A protein surface that mixes oily and charged groups poses a chemical problem: a binder must cover the oily ones without leaving buried polar groups short of partners. Here a nanobody meets such a surface on subunit D of a putative bacterial 1,2-phenylacetyl-CoA epoxidase. Every structure and outcome below is a computer prediction, with no laboratory measurement behind it.

Target: MNQKHDESDQDPAASSKLTREDMLDVLRNVIDPDLQMNIVDLGLVYEVEHLDDGRVAVKMTLTTPHCPYGPALIAEVKAMLMMVRGVAGVQVDLVWDPPWGTDRLTEEGRLALGLDI

Starting nanobody: QVQLVESGGGLVQPGGSLRLSCAASGFTFDDYAIAWFRQAPGKEREGVSWLIISTGKTTYVDSVKDRFTISRHNANNTVYLQMNMLKPEDTAIYYCAALDLSPENLGEWNELYWGQGTQVTVSS

Structure prediction before any mutation:
Amino acid sequence: MNQKHDESDQDPAASSKLTREDMLDVLRNVIDPDLQMNIVDLGLVYEVEHLDDGRVAVKMTLTTPHCPYGPALIAEVKAMLMMVRGVAGVQVDLVWDPPWGTDRLTEEGRLALGLDI
Amino acid sequence: QVQLVESGGGLVQPGGSLRLSCAASGFTFDDYAIAWFRQAPGKEREGVSWLIISTGKTTYVDSVKDRFTISRHNANNTVYLQMNMLKPEDTAIYYCAALDLSPENLGEWNELYWGQGTQVTVSS
Repeated sequence: MNQKHDESDQDPAASSKLTREDMLDVLRNVIDPDLQMNIVDLGLVYEVEHLDDGRVAVKMTLTTPHCPYGPALIAEVKAMLMMVRGVAGVQVDLVWDPPWGTDRLTEEGRLALGLDI
Repeated sequence: QVQLVESGGGLVQPGGSLRLSCAASGFTFDDYAIAWFRQAPGKEREGVSWLIISTGKTTYVDSVKDRFTISRHNANNTVYLQMNMLKPEDTAIYYCAALDLSPENLGEWNELYWGQGTQVTVSS
């Protein structure tokens, strides 16, 4: 049932911001080329927030500080989020604390890499 | 200065094809991503496709996947958007945009540099 009319008139701008899950779904399209797994399931995305001014702020890391693919991954994150309706800009902060480890993988990531064996 | 000039828009019937061009100048081309956005009348501007110049990586929104192809010409700093199987809902002003991805600026807030737009109209 489409219930668009139950709050039909008073608060059309109740929320135009993306949810955290929406933004994570977008970022699942970004694949780490070394591990061939999306960066969300690798646990590389520490924080993502759609701010009131329309910017999206991302804190993420890499599997190693000298990853040769780091700049390209950051570029993909910015590009993927910039294409989303309602996103006015993207800031990506590359962070190293806490350091990344396999304890950050999602259950899907651990299964895909065979780490529970 | 970063300059982007779009061309190739026009009127086409449903099912037809158009090829948009974005001529880019004023920057080190390999340090940028080039994107196409579109804005239909009365709607918000939305992303369509992007290309990271240094890696060749491309991405498309689902509504144009398998119909549109973004590409570059290696010799002349031009990015193309080949649009096939056009539908009336593809009618929009199409904008080329550039995002600075140089290593010095990857962590910084980035604004897009915009072209002036080219009209695409799909109508019988």

Numbering is sequential along each chain, not by an antibody scheme. Target residues are labelled as such; all others are the binder's. Each variant is built on, and compared with, the best design so far, called the template.

## Variant 1

Would L101V, L106R and E108Y hurt the binder's predicted grip?

Result: No, it improves greatly, and this becomes the template. In CDR3, V101 keeps target A75 and adds K78. R106 abandons target P71, I74 and K78, while Y108 moves its hydrogen bond from target K78 to Q91. The whole binder shifts, so no single mutation earns the credit.

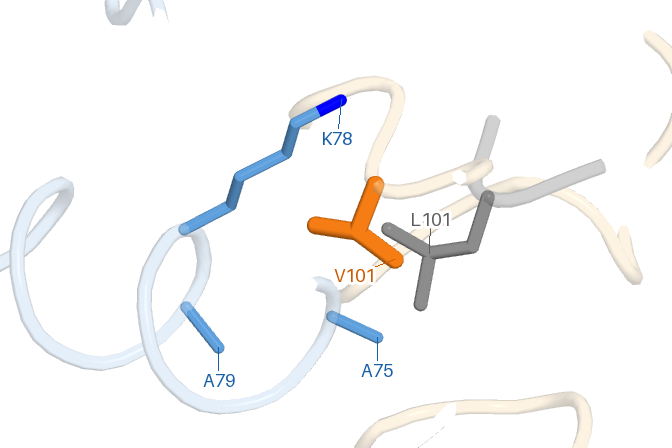
L101V beside target A75, K78 and A79, with the old side chain gray, the new orange and the target blue. These views use one predicted model apiece and draw its polar contacts as dashes; the text counts only contacts that most of the models share.

## Variant 2

Is the A35W, A98V, S102D variant predicted to bind more strongly?

Result: No, it appears far weaker. In CDR1, W35 adds target M83 to M82, but the binder moves and L99 loses target V90. Tryptophan may be too bulky here.

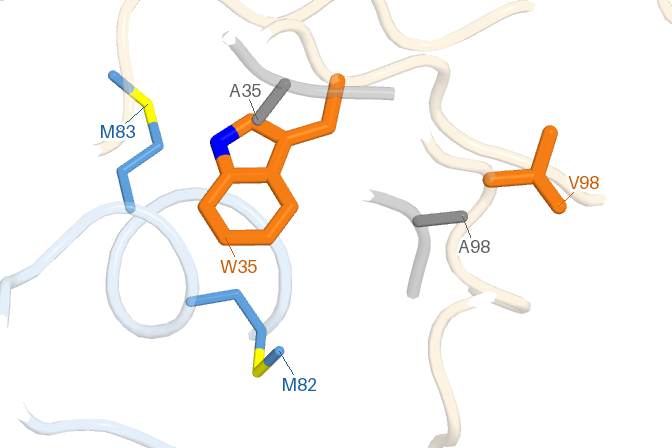
A35W and A98V with target M82 and M83.

## Variant 3

Are L99I, P103D and W109G expected to increase affinity?

Result: No; a large decrease is expected. Glycine removes the ring that lay against target R55, G89, V90 and Q91. I99 retains only target M82, and D103 merely grazes target P71. Lost nonpolar packing probably explains the drop.

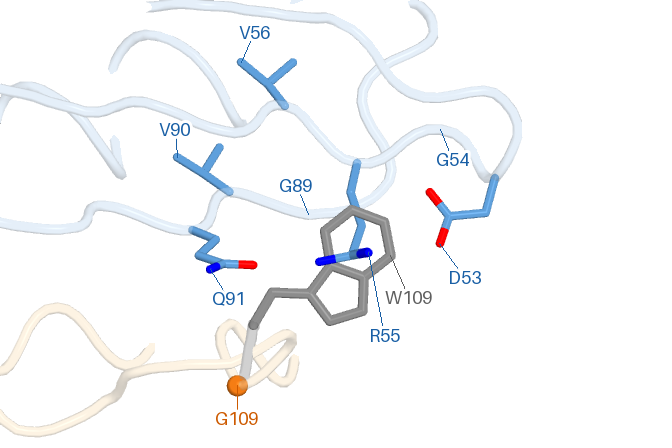
W109G with target R55, G89, V90 and Q91.

## Variant 4

Would V101L, W109F and E111S loosen the modelled grip?

Result: Yes, predicted binding weakens. L101 keeps the same partners and F109 still packs broadly, but the binder shifts, separating A35 from target M82 and L99 from target V90.

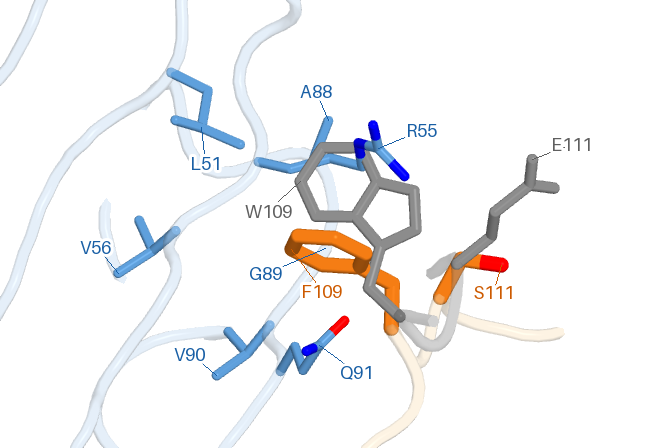
W109F and E111S near target R55, A88 and V90.

## Variant 5

Is the I52H, Y108Q, L112P variant predicted to bind more tightly?

Result: No, it appears much weaker. In CDR2, H52 gives up isoleucine's packing on target A75, E76 and A79. Q108 loses the bond to target Q91. Proline has no backbone NH, which may explain why position 112 stops bonding to target A88.

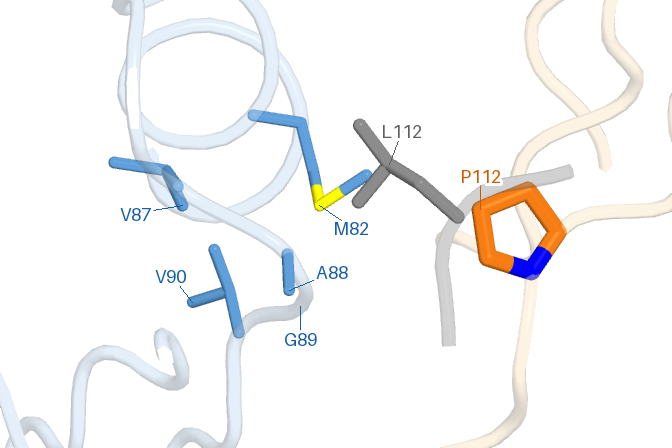
L112P with target M82, V87 and A88.

## Variant 6

Are L99M and L112F expected to raise affinity?

Result: No; little change is expected, so the template stays. Flexible M99 reaches target K78, M82 and V90, as leucine does. F112 covers target M82 and its neighbors but loses the backbone bond to target A88, perhaps an even trade.

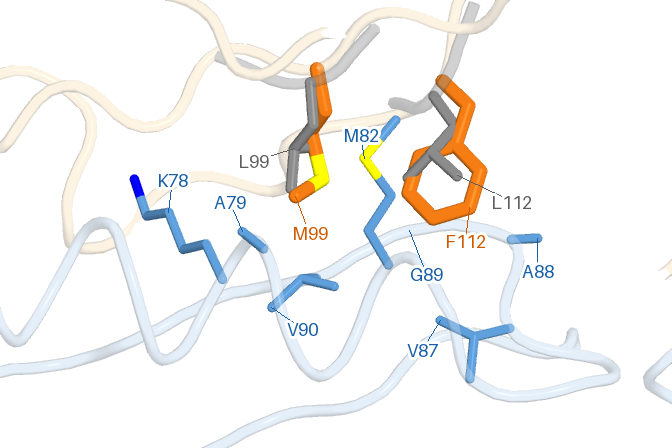
L112F and L99M with target K78, M82 and V90.

## Variant 7

Would W50M, T55W and L99Y hurt predicted binding?

Result: Yes, it weakens. In CDR2, M50 loses tryptophan's packing on target E76 and M80 and its hydrogen bond to target A79. Y99 trades packing on target K78 and V90 for a hydrogen bond. W55's new contacts with target P71, A72 and A75 apparently cannot compensate.

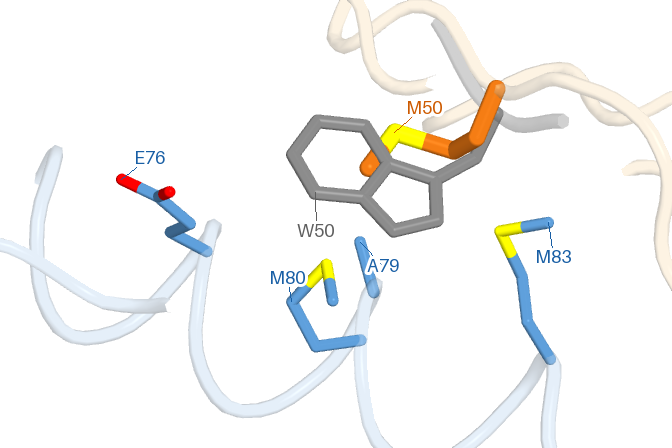
W50M with target E76, A79, M80 and M83.

## Variant 8

Is the A33P, L99V, P103R variant predicted to bind more strongly?

Result: No, it appears far weaker. In the template, L99 rests on target K78, M82 and V90, and P103 on target P71. The variant has no reliable placement, so its contacts cannot explain the loss.

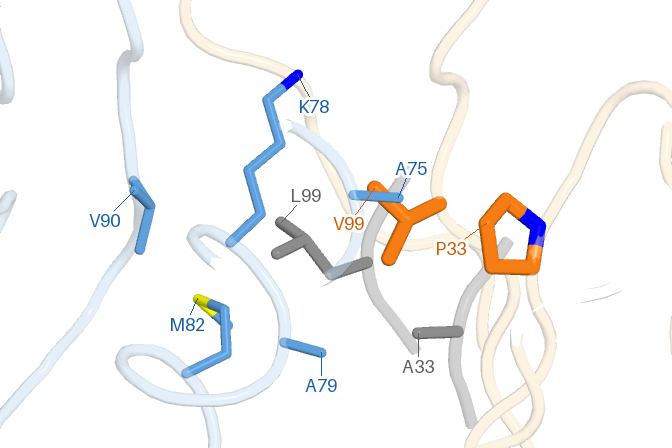
L99V and A33P near target K78, A79 and M82.

## Variant 9

Are N105S and Y108E expected to increase affinity?

Result: Yes, an increase is expected, and both enter the template. S105 hydrogen-bonds to target K78, where asparagine had no lasting contact. E108 loses tyrosine's bond to target Q91, but G107 now bonds to target Q91 and V92. The loop may sit better along this strand.

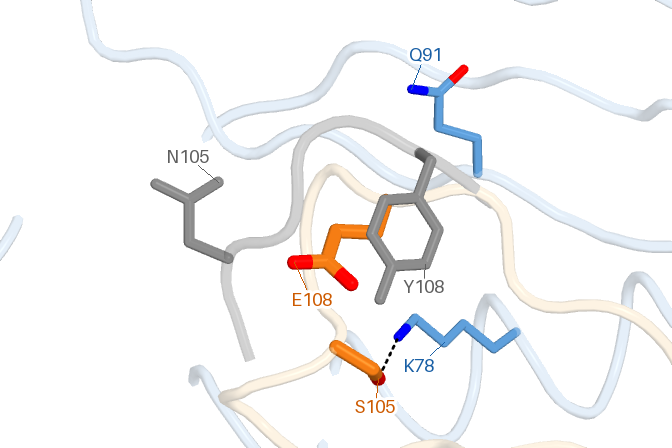
Y108E and N105S with target K78 and Q91.

## Variant 10

Would I34M and N110V weaken the computed grip?

Result: No, it should hold steady, and neither is kept. Position 34 stays off the target. V110 keeps the backbone bond to target V90 and exchanges a hydrogen bond to target K78 for packing on V90.

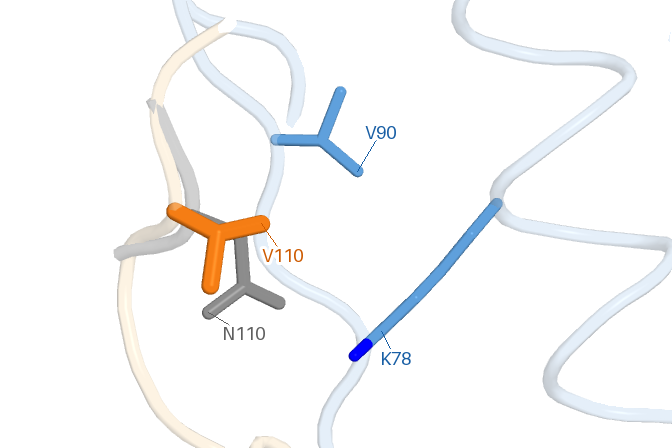
N110V with target K78 and V90.

## Variant 11

Is the I52V, T55R, L112R variant predicted to bind more tightly?

Result: No, it appears far weaker. R55 of the binder touches target A72, and R112 forms a salt bridge with target D11. However, the shorter V52 only brushes the target helix, and W50 loses its bond to target A79. A new charge pair guarantees nothing.

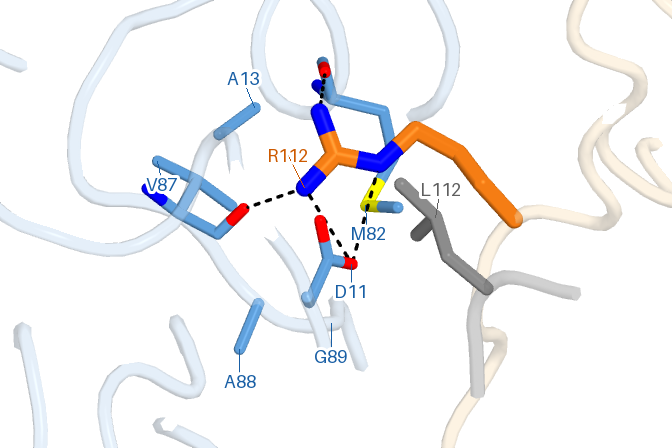
L112R with target D11, M82 and V87.

## Variant 12

Are I52L and L112V expected to raise affinity?

Result: No; a steep decrease is expected. L52 keeps target A75 but loses E76 and A79, V112 lets go of target M82 and A88, and the binder shifts. Both remain oily, suggesting that shape and reach matter.

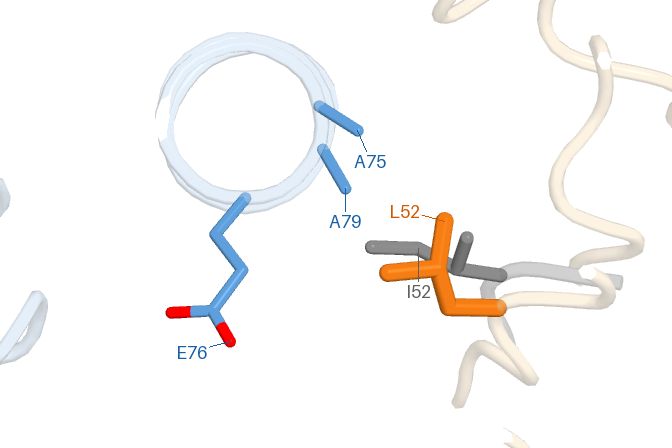
I52L with target A75, E76 and A79.

## Variant 13

Would R106E, W109F and E111K hurt the predicted grip?

Result: No, it should stay about level; the template stands. E106 gains a hydrogen bond to target L94 but approaches the like charge of target D93. F109 keeps target R55 and G89 while losing V90, and position 111 remains peripheral.

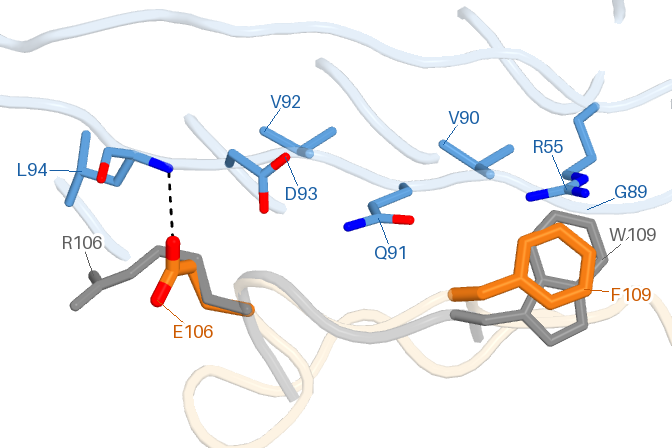
W109F and R106E with target R55, D93 and L94.

## Variant 14

Is the R106I, N110V, L112F variant predicted to bind more strongly?

Result: Yes, it appears stronger and becomes the template. I106 moves from target L94 to I74, V110 packs on target V90, and F112 stays on target M82, all nonpolar pairings. N110V and L112F each appeared in a neutral variant, so the gain may need I106 or the combination.

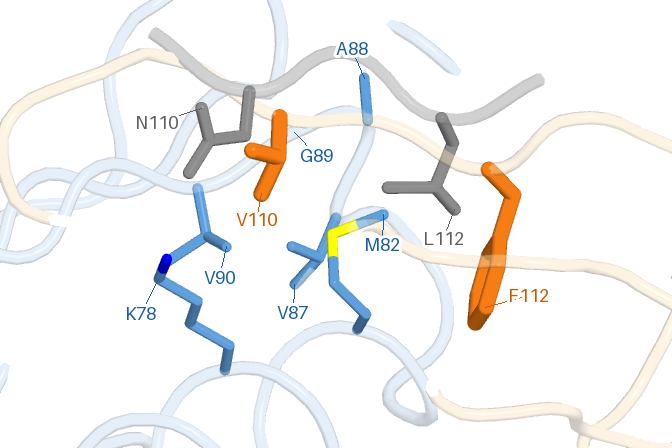
N110V and L112F with target K78, M82 and V90.

## Variant 15

Are I52L, S102K and E111P expected to increase affinity?

Result: No; a large decrease is expected. K102 gains a backbone bond to target K78 and P111 stays marginal, but L52 slips from target A75 and E76 as the binder moves. Every replacement of I52 accompanies a large predicted loss, though none is tested alone.

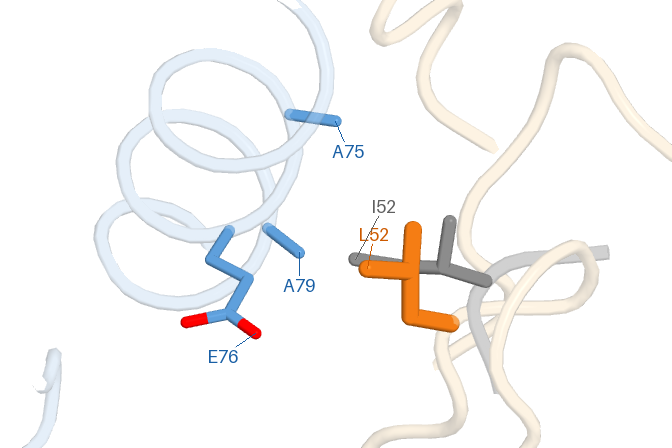
I52L beside target A75, E76 and A79.

## Variant 16

Would P103L, I106T and F112Y loosen the modelled grip?

Result: Yes, predicted binding weakens. Y112 retains target M82, but L103 and T106 only skim target P71 and I74, where proline and isoleucine packed. Uncovering this oily patch is a plausible cost.

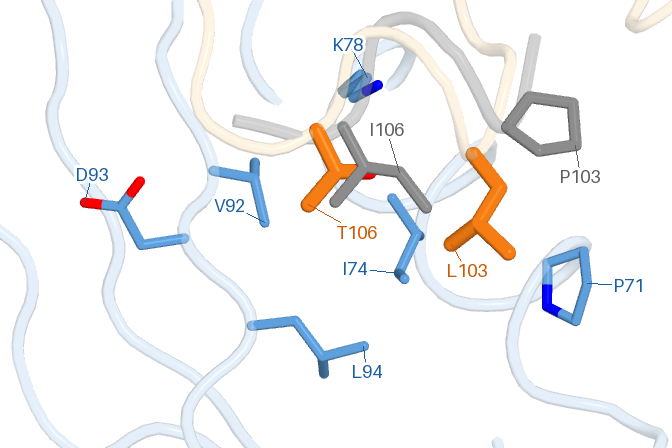
I106T and P103L with target P71 and I74.

## Variant 17

Is the I106L, E108L, W109F variant predicted to bind more tightly?

Result: No, it appears weaker. L106 adds target V92 and L94, and L108 remains peripheral. F109 loses tryptophan's contacts with target L51, V56, A57 and Q91. The smaller ring may contribute, although variant 13 tolerates it.

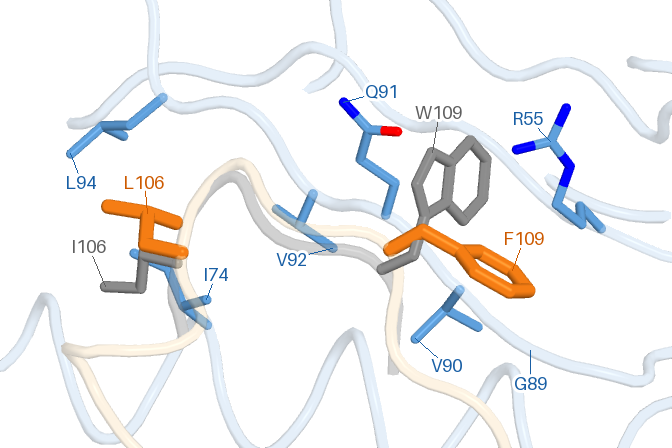
W109F and I106L with target R55, I74 and V90.

## Variant 18

Are L99V, S105N and V110L expected to raise affinity?

Result: No; a large decrease is expected. V99 falls away from target K78 and M82, N105 loses serine's bonds to target K78, and L110 turns to that lysine, losing its packing and backbone bond with target V90. Several anchors go together.

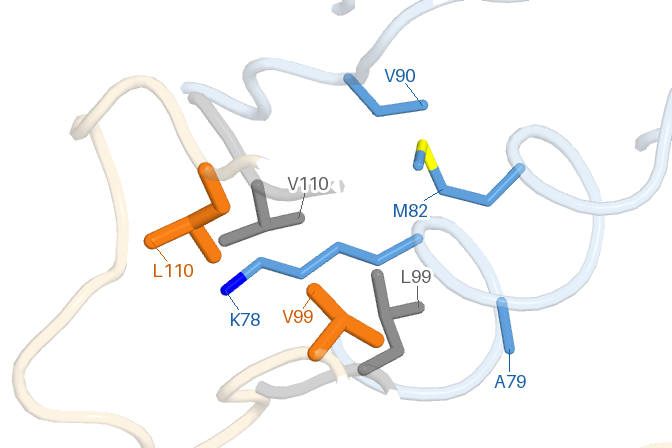
V110L and L99V with target K78, M82 and V90.

## What this target wants

Variant 14 is the best overall, predicted to bind far better than the start. It carries L101V, N105S, L106I, N110V and L112F, with position 108 back at glutamate.

Final nanobody: QVQLVESGGGLVQPGGSLRLSCAASGFTFDDYAIAWFRQAPGKEREGVSWLIISTGKTTYVDSVKDRFTISRHNANNTVYLQMNMLKPEDTAIYYCAALDVSPESIGEWVEFYWGQGTQVTVSS

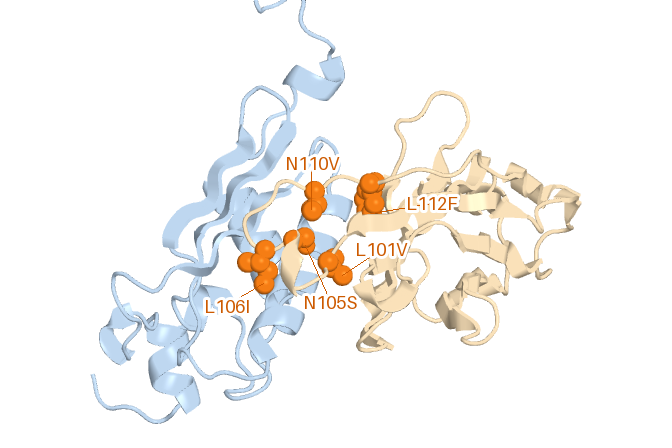
The final complex, with the target pale blue, the binder pale orange and side chains that differ from the start as orange spheres.

The predictions favor well-fitted nonpolar side chains along the target helix: W50 on target A79, M80 and M83; I52 on target A75 and E76; leucine or methionine at 99 on target K78 and M82; and V101 on target A75 and K78. P103 and I106 cover target P71 and I74, while F112 covers target M82.

Along the target's strands, they favor a large aromatic at 109, preferably tryptophan, and backbone bonds from G107 to target V92 and V110 to target V90. Small, polar S105 bonds to target K78. Salt bridges join K57 to target E76 and framework E44 to target R85, though neither binder position is varied.

Because mutations arrive in groups, individual blame is uncertain. Still, the predictions argue against replacing I52, W50 or P103, putting valine or isoleucine at 99, adding bulk at 35, stripping the ring from 109, or placing proline, valine or arginine at 112.